# An antibody interface on an Alba-like protein

The target was a DNA/RNA-binding protein with an Alba-like domain, from the Harpellales fungi. The sequence used may represent only one domain of it.

Target sequence: MGKLKPPIYKPAINEIYVTKNKTKSRSYIRRTKKLLLEKKFPCVIINGLGSAVQNAKSVADAVKKELHDQVSLEQEDSIVKVYEEVLSNNKDQIPKISQTEKPSISIQIRLLSNVRNKI

The site spanned several of the target's β-strands and neighbouring loops, including a proline-rich stretch near the amino terminus. The binder was an antibody Fv, with heavy and light chains each numbered sequentially rather than by an antibody convention.

Starting design: VH: EVQLVESGGGVVQPGGSLRLSCAASGFSSNFHNMHWVRQAPGKGLEWVSVIQRGLPETYYADSVKGRFSISRDDSKNSLYLQMNSLRTEDTALYYCAKFGTGFIPSGWQAVPTNEVWGQGTTVTVSS VL: QSVLTQPPSASGTPGQRVTISCSGSSSIIRTNGINWYQQLPGTAPKLLIYSNNKRPSGVPDRFSGSKSGTSASLAISGLQSEDEADYYCAAEISNGRAVFGGGTKLTVL

Predicted starting complex, target first:
Amino acid sequence: MGKLKPPIYKPAINEIYVTKNKTKSRSYIRRTKKLLLEKKFPCVIINGLGSAVQNAKSVADAVKKELHDQVSLEQEDSIVKVYEEVLSNNKDQIPKISQTEKPSISIQIRLLSNVRNKI
Amino acid sequence: EVQLVESGGGVVQPGGSLRLSCAASGFSSNFHNMHWVRQAPGKGLEWVSVIQRGLPETYYADSVKGRFSISRDDSKNSLYLQMNSLRTEDTALYYCAKFGTGFIPSGWQAVPTNEVWGQGTTVTVSS
Amino acid sequence: QSVLTQPPSASGTPGQRVTISCSGSSSIIRTNGINWYQQLPGTAPKLLIYSNNKRPSGVPDRFSGSKSGTSASLAISGLQSEDEADYYCAAEISNGRAVFGGGTKLTVL
Repeated sequence: MGKLKPPIYKPAINEIYVTKNKTKSRSYIRRTKKLLLEKKFPCVIINGLGSAVQNAKSVADAVKKELHDQVSLEQEDSIVKVYEEVLSNNKDQIPKISQTEKPSISIQIRLLSNVRNKI
Repeated sequence: EVQLVESGGGVVQPGGSLRLSCAASGFSSNFHNMHWVRQAPGKGLEWVSVIQRGLPETYYADSVKGRFSISRDDSKNSLYLQMNSLRTEDTALYYCAKFGTGFIPSGWQAVPTNEVWGQGTTVTVSS
Repeated sequence: QSVLTQPPSASGTPGQRVTISCSGSSSIIRTNGINWYQQLPGTAPKLLIYSNNKRPSGVPDRFSGSKSGTSASLAISGLQSEDEADYYCAAEISNGRAVFGGGTKLTVL
């Protein structure tokens, strides 16, 4: 089953879109900490879609734990419609478009002011 | 109920200033790019400014750059447009908006989110 | 002047198919997703089409979009009197910025 082509608009550098694959969670955590502590972004946004929603929460919680609760977390939940082209095994058939609704989460992670002062 | 409500419009002379406000309810505005879009009487839509979600970064149309300043107060869930050095060509209905397209990692596709526009607030710049 | 160019007007009779064009530079049309907005008299704009050809929930399937080369098109089939409105093409470009076409006033005869 094929996916629609990537959108033209790319996410901002402080936005991280996690997948359901938990073996990549360590990389997301490290990137979040680098953006907050080294790159000095005021906010990093962790996003998850569908089955990745729980992993997005786990990544944000792990960042908070590893930073000794010195970050605040805010989240927003939503429902998004995702379009998929359904490709046939028969090469002569025209692909069909299907729509599904999936849960989405965005989690904003910010350093608390006392941590920012110590760095 | 998802809603945006603009206020602060009025009548000013050229060279004057106004500050527009936009109150958001039913969603957290700091999670979205927030925009000002204006429409002069009998004319089309003109994008004016954006403030990026989660960042202090702002961008402006060339026609207002250096005169207008967009800002956001997360504690009040509100968006502002400070308009200075107003000109007669700034006369318009000003909308606050959250656009209905987003970006997600599943195939890197743009998908609809809840698009929200306010009713607009009128700014008239005349002698 | 708008970076995206639309005809200033279009018309049709009920039941007909009408198309509205949107043209611009290759760097705008080719590289960005094109959205379409409907603005009924006295109301705020409403998103009809995003990412060239996709409909948000609640938009009838008689509205469709396409893009070819340096031009995008909105098609309205089965034209109805309530479709009388202004229509804008738009693109979201770098850094969250946006551009709108000049608009097309659609009259249903």

At the outset, heavy CDR-H1 lay against target Glu74 to Glu76 and Gln108, while heavy CDR-H2 met the region around target Glu15 and Phe41. Heavy CDR-H3 reached from target Tyr9 and Tyr17 to Lys81, and light CDR-L2 touched target Leu4 and Tyr83.

All structures and binding effects described here were predicted by computer, not measured in a laboratory. Each candidate was compared with the incumbent, the best design up to that point.

## CDR-H3, CDR-L1 and the strands under CDR-H1

Heavy Ser106→Thr + light Gly33→Asp honestly looked like a wash in the prediction. Heavy Ser106 had only grazed target Lys3, and threonine found no lasting partner. The light-chain aspartate rested against target Ile8, which glycine had merely brushed, but the closer contact brought no evident benefit. The starting design remained the incumbent.

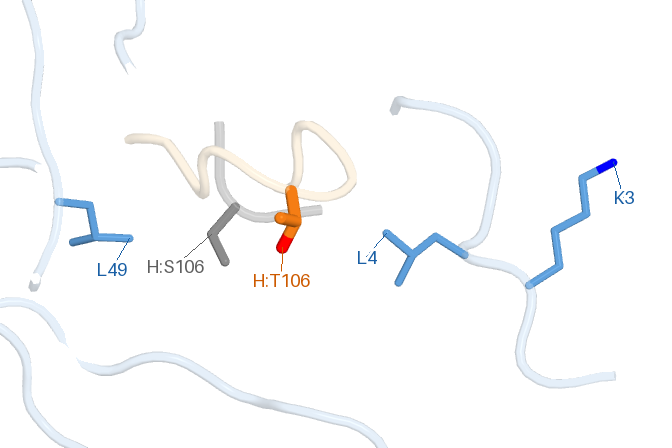
Heavy Ser106→Thr is shown near target Lys3, Leu4 and Leu49, with the old side chain gray, the new one orange and target residues blue. In every panel, a dashed line is a polar contact in that particular model; the description keeps to bonds found in a majority of the models.

Engineered into the incumbent, heavy Phe31→Val + heavy Gln109→Ala greatly loosened predicted binding. Heavy Phe31 had lain across target Glu74, Gln75, Glu76, Ser106 and Gln108, whereas heavy Gln109 had only skimmed the surface. The candidate could not be placed reliably, so its new contacts were unknown. A flat ring can cover the carbon portions of polar residues, and valine may have been too small to do so.

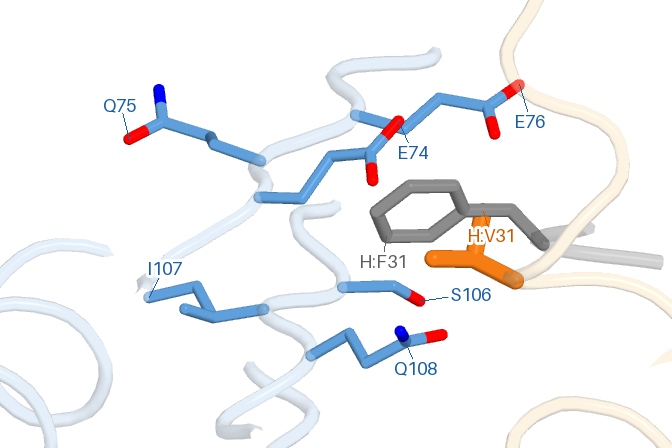
Heavy Phe31→Val is shown with target Glu74 to Glu76 and Ser106 to Gln108.

Heavy Phe31→Tyr + heavy Phe103→Tyr appeared to impair modelled binding severely. Heavy Phe103 had nestled against target Pro7, Tyr9 and Pro11, with a backbone hydrogen bond to target Tyr17. Each ring gained only a hydroxyl, yet no trustworthy arrangement of the complex emerged. A buried hydroxyl needs room and a hydrogen-bond partner, which the strand surface under heavy Phe31 perhaps did not offer, although either change could have contributed.

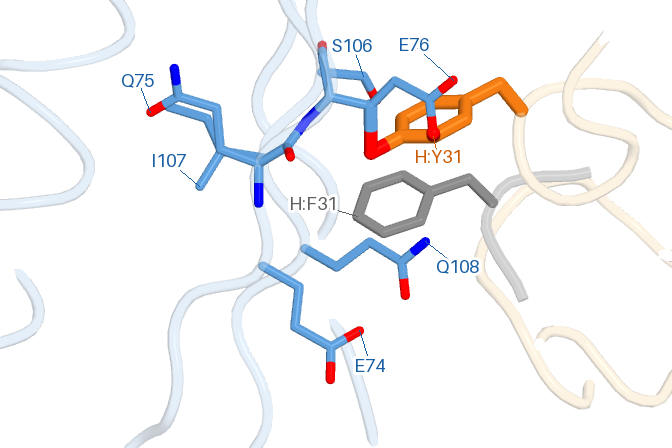
Heavy Phe31→Tyr is shown beside target Glu74, Gln75, Glu76, Ser106 and Gln108.

The heavy Trp108→Leu + heavy Pro112→Trp change was roughly neutral for computed binding. Heavy position 108 traded a faint contact with target Pro7 for faint ones with target Tyr83 and Glu84. The binder shifted, heavy Trp112 formed a backbone-to-backbone hydrogen bond with target Lys81, and light Ser57 also bonded to that lysine. Heavy Val111 lost its packing there, so gains and losses may have cancelled. Neither change was kept.

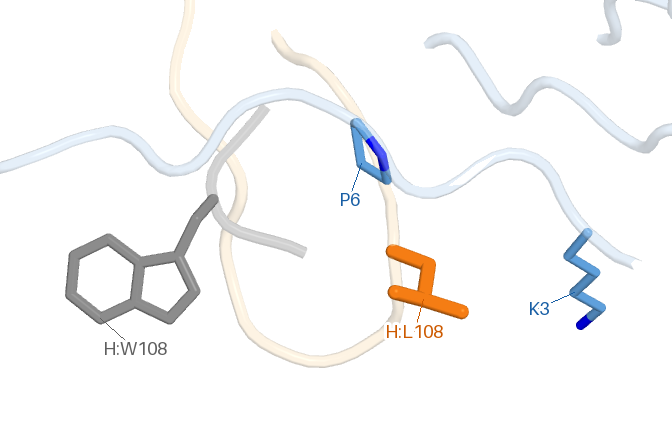
Heavy Trp108→Leu is shown near target Lys3 and Pro6, with the old binder superimposed on the new pose.

The predicted effect of heavy Ser28→Arg + heavy Ile104→Tyr was stronger binding. Arginine kept the backbone hydrogen bond to target Glu76 and added a salt bridge to target Glu74, which lost its hydrogen bond to heavy Asn30. Tyrosine leaned on target Pro6 and Ile8, whereas isoleucine had met target Leu49, and light Ser57 gained a hydrogen bond to target Lys81. A positive charge plausibly suited the acidic strand, but its share of the gain was not isolated. Both changes entered the incumbent.

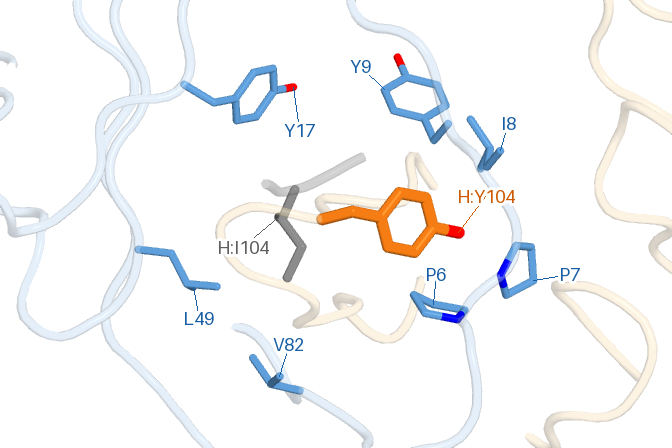
Heavy Ile104→Tyr is shown among target Pro6, Ile8, Tyr17 and Leu49.

Heavy Phe31→Ile + heavy Val111→Asp looked like a large step backward in the model, which gave no dependable placement. Heavy Val111 had packed against target Lys81 and paired with its backbone. Aspartate might seem a natural partner for lysine, but it is costly to bury and favors strand geometry less than valine does. Isoleucine kept heavy position 31 hydrophobic while giving up the flat ring that had covered the strands. Either change could have been responsible.

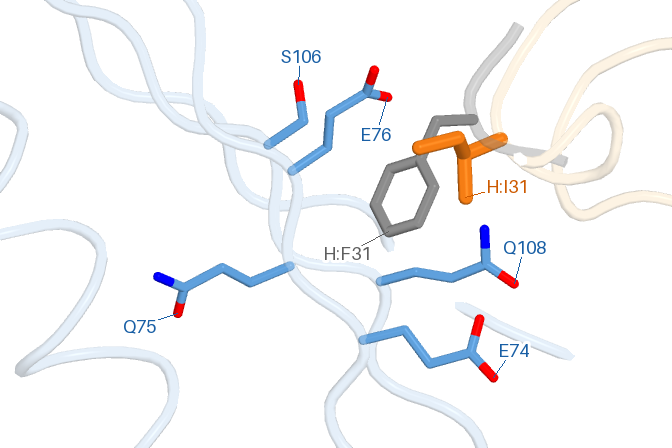
Heavy Phe31→Ile is shown against target Glu74 to Glu76, Ser106 and Gln108.

Built into the incumbent, heavy Asn30→Arg + heavy Phe31→Tyr sharply weakened predicted binding. Heavy Asn30 had made a backbone hydrogen bond to target Gln108, which also supported the heavy Phe31 ring. The new complex was too uncertain to interpret. Whatever attraction arginine had for the nearby target glutamates was apparently not enough to offset the disturbance to this patch.

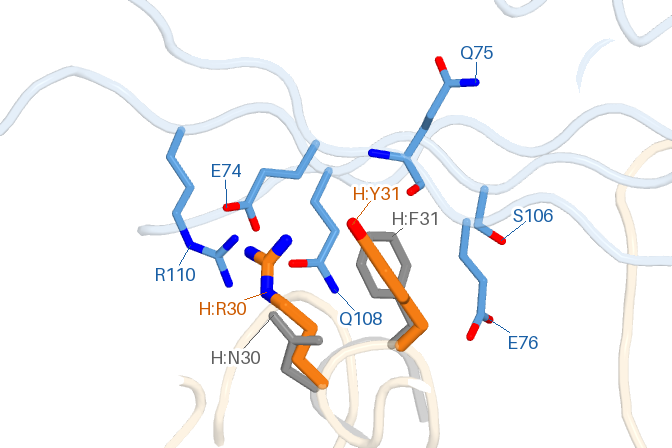
Heavy Asn30→Arg + heavy Phe31→Tyr is overlaid on the earlier design's pose, near target Glu74, Glu76, Gln108 and Arg110.

## CDR-H2, the light chain and CDR-H1

The heavy Gly54→Ala + light Lys54→Phe change helped computed binding. Glycine had made only glancing contacts around target Ile45, whereas alanine settled against target Glu15. Light position 54 stayed on target Tyr83, now offering an aromatic ring that may have suited it better. As the binder shifted, heavy Asn30 regained its hydrogen bond to target Glu74, heavy Arg53 bonded to target Ser106, and heavy Leu55 reached target Ala12. Heavy Arg28 lost its backbone bond to target Glu76. Both changes were carried forward, their contributions unseparated.

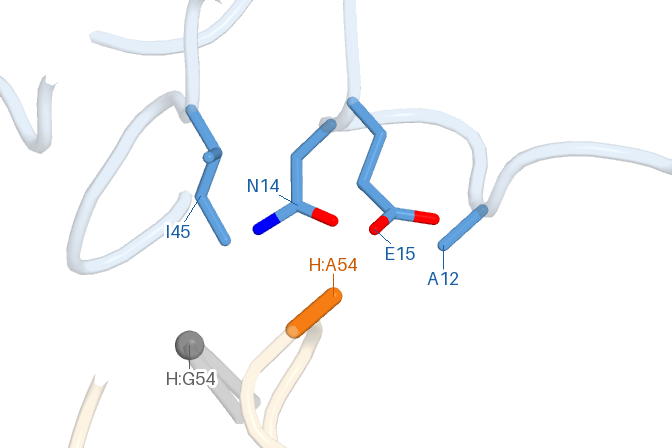
Heavy Gly54→Ala is shown with target Ala12, Asn14, Glu15 and Ile45, with the old binder superimposed on the new pose.

The expected effect of heavy Leu55→Ile + light Gly33→Trp was binding neither stronger nor weaker. Isoleucine preserved the packing against target Ala12 and Phe41 and the backbone hydrogen bond to target Asn14, and also met target Ile13. Tryptophan covered target Pro6 and Pro7, where glycine had hardly reached, but heavy Phe103 lost its hold on that Pro7. The extra bulk may simply have redistributed contact, and the incumbent stood.

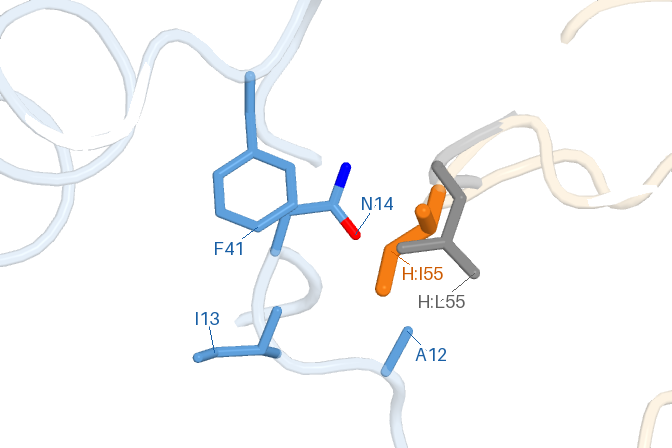
Heavy Leu55→Ile is shown beside target Ala12, Ile13, Asn14 and Phe41.

Heavy Phe31→Tyr + light Tyr50→Glu frankly looked like a major setback in the prediction. Light Tyr50, a framework residue, had hydrogen-bonded to target Tyr83, and the shorter, charged glutamate may have been a poor substitute. With no credible bound structure, this could not be checked. Tyrosine at heavy position 31 had now fared badly alongside three different changes, casting suspicion on its hydroxyl.

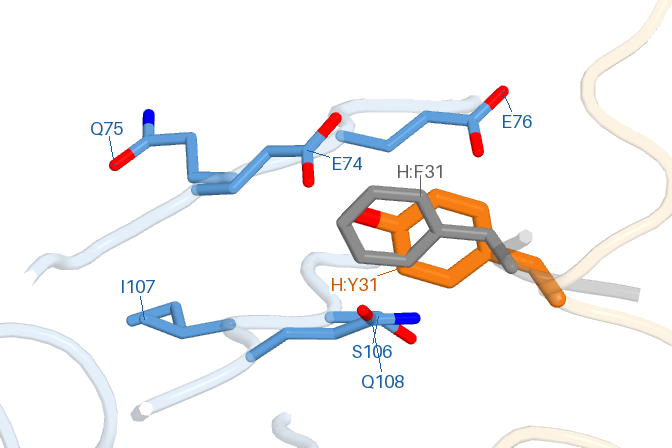
Heavy Phe31→Tyr is shown over target Glu74 to Glu76 and Ser106 to Gln108.

## Along CDR-H3

Introduced into the incumbent, heavy Pro105→Ala + heavy Gln109→Val loosened modelled binding. Proline had sat against target Pro11 and Tyr17, while alanine only brushed target Leu49. Valine engaged more than glutamine had, packing against target Pro7 and pairing with the backbone of target Tyr83. The binder shifted and gained other contacts, including heavy Phe103 against target Tyr17 and Leu49. However, CDR-H2 lost its packing on target Glu15 and its hydrogen bonds to target Ser106 and Asn14. Those losses, with that of the rigid proline, perhaps outweighed the gains.

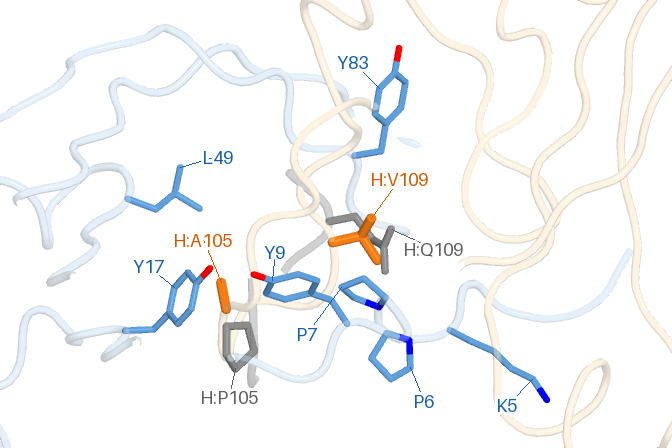
Heavy Pro105→Ala + heavy Gln109→Val is shown with target Pro7, Tyr17, Leu49 and Tyr83.

Heavy Gly102→Ser + heavy Thr113→Gln appeared to improve predicted binding. Threonine had scarcely reached target Ile79, but the longer glutamine hydrogen-bonded to its backbone. Serine lightly touched target Tyr9, where glycine had had no stable contact, and heavy Phe103 came off target Pro7. The new bond was a plausible source of the gain, though serine might also have stiffened the loop. This candidate became the incumbent.

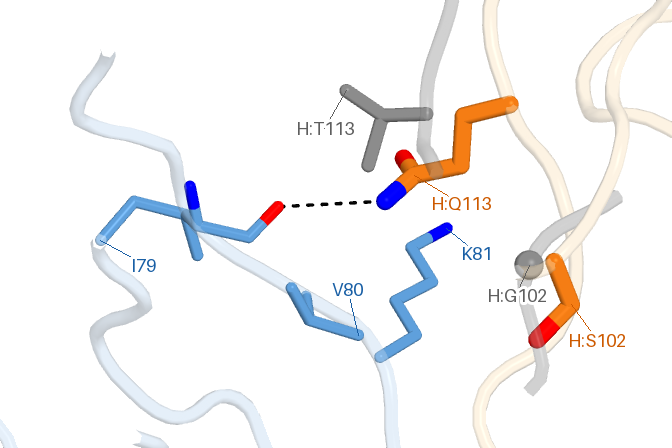
Heavy Gly102→Ser + heavy Thr113→Gln is shown with target Ile79, Val80 and Lys81.

The heavy Phe103→Tyr + heavy Trp108→Gly change hurt computed binding. Heavy Trp108, once peripheral, by now lay against target Tyr17 and Leu49, and glycine left nothing in its place. Heavy Tyr103 stayed on target Tyr9 but lacked the backbone hydrogen bond to target Tyr17. Heavy Pro105 also left target Pro11, although light Ser57 gained a bond to target Lys81. Poorer coverage around target Tyr17 was a reasonable explanation.

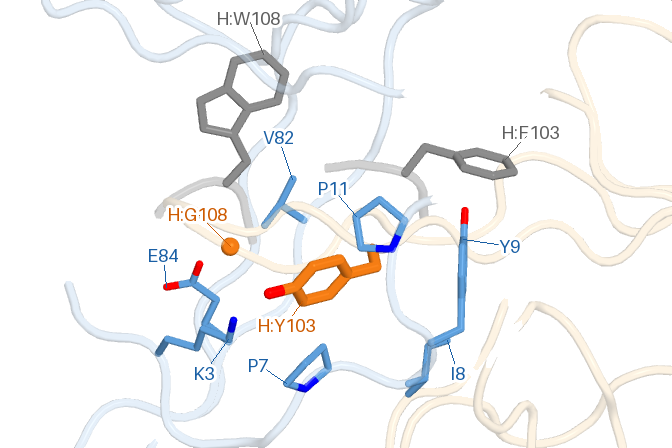
Heavy Phe103→Tyr + heavy Trp108→Gly is shown near target Pro7, Tyr9 and Pro11, with the old binder superimposed on the new pose.

## Around target Glu15 and Glu74

The predicted effect of heavy Arg53→Gln + heavy Ala54→Thr was much weaker binding. Arginine had formed a salt bridge with target Glu15 and hydrogen bonds to target Tyr17 and Ser106, and glutamine retained only its packing against target Ile45. Threonine also lay on that isoleucine, giving up alanine's contact with target Glu15. Losing the charge pair and its surrounding network probably mattered, though the changes were not tested apart.

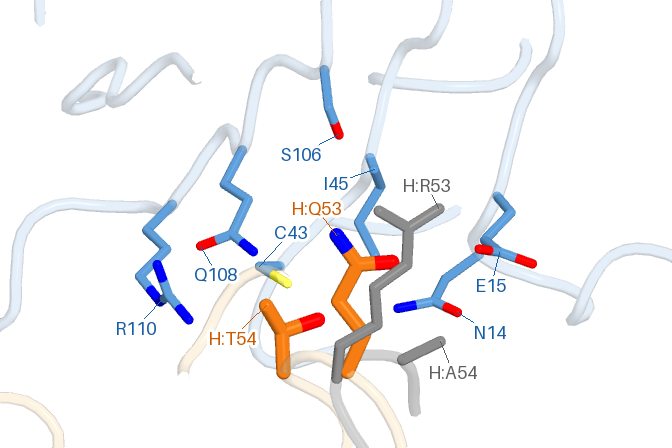
Heavy Arg53→Gln + heavy Ala54→Thr is shown among target Glu15, Ile45, Ser106 and Gln108.

Heavy Asn30→Asp + heavy Tyr104→Gln looked like a long step backward in the model. Aspartate kept the backbone bond to target Gln108 but lost asparagine's other hydrogen bonds to target Glu74 and Gln108, and it set a negative charge beside that glutamate. Heavy Tyr104, by this stage, had rested on target Leu49 and bonded to target Ser104, whereas glutamine made only fleeting contacts. CDR-H2 contacts also rearranged, with heavy Arg53 losing its bond to target Ser106. Repulsion and lost aromatic packing may both have contributed.

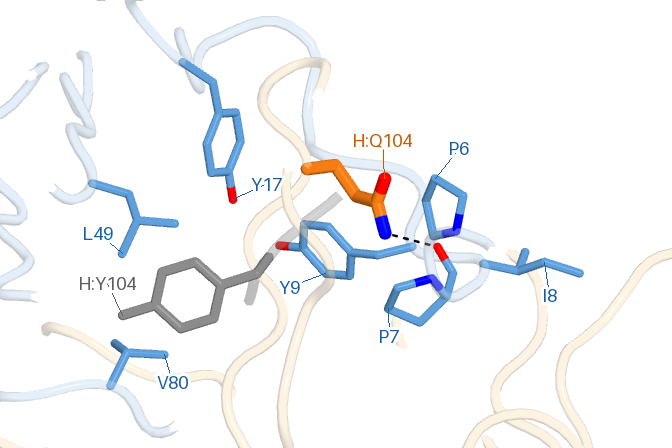
Heavy Tyr104→Gln is shown with target Pro6 to Tyr9, Tyr17 and Leu49.

## The whole interface

The best design carried heavy Ser28→Arg + heavy Gly54→Ala + heavy Gly102→Ser + heavy Ile104→Tyr + heavy Thr113→Gln + light Lys54→Phe. It was predicted to be far better than the start, and its interface was modelled with confidence.

Final design: VH: EVQLVESGGGVVQPGGSLRLSCAASGFRSNFHNMHWVRQAPGKGLEWVSVIQRALPETYYADSVKGRFSISRDDSKNSLYLQMNSLRTEDTALYYCAKFGTSFYPSGWQAVPQNEVWGQGTTVTVSS VL: QSVLTQPPSASGTPGQRVTISCSGSSSIIRTNGINWYQQLPGTAPKLLIYSNNFRPSGVPDRFSGSKSGTSASLAISGLQSEDEADYYCAAEISNGRAVFGGGTKLTVL

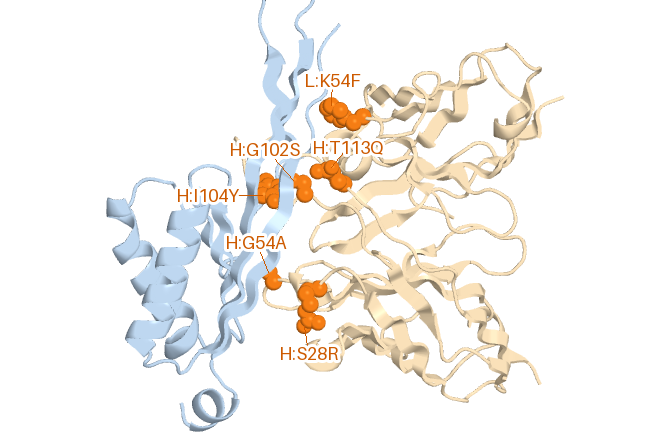
The final complex is shown with the target pale blue, the binder pale orange and the side chains that differ from the start as orange spheres.

On the strand bearing target Glu74 and Glu76, the predictions favored phenylalanine at heavy 31, flanked by positive or hydrogen-bond-donating side chains: heavy Arg28, Asn30 and His32. At target Glu15 they favored heavy Arg53 beside a small heavy Ala54. Around target Tyr9, Tyr17 and Leu49 they favored the rings of heavy Phe103, Tyr104, Pro105 and Trp108. Along target Ile79 to Tyr83, the preferred design paired backbones through heavy Gln109 and Val111, added a hydrogen bond from heavy Gln113, and met target Tyr83 with light Tyr50 and Phe54.

The predictions disfavored candidates that put an acid beside target Glu74, removed the positive charge facing target Glu15, or stripped well-packed rings from CDR-H3. Every candidate replacing heavy Phe31, even with tyrosine, fared far worse, while extra contact from light position 33 brought no clear gain. Because changes always came in pairs, each of these single-residue preferences remained an inference.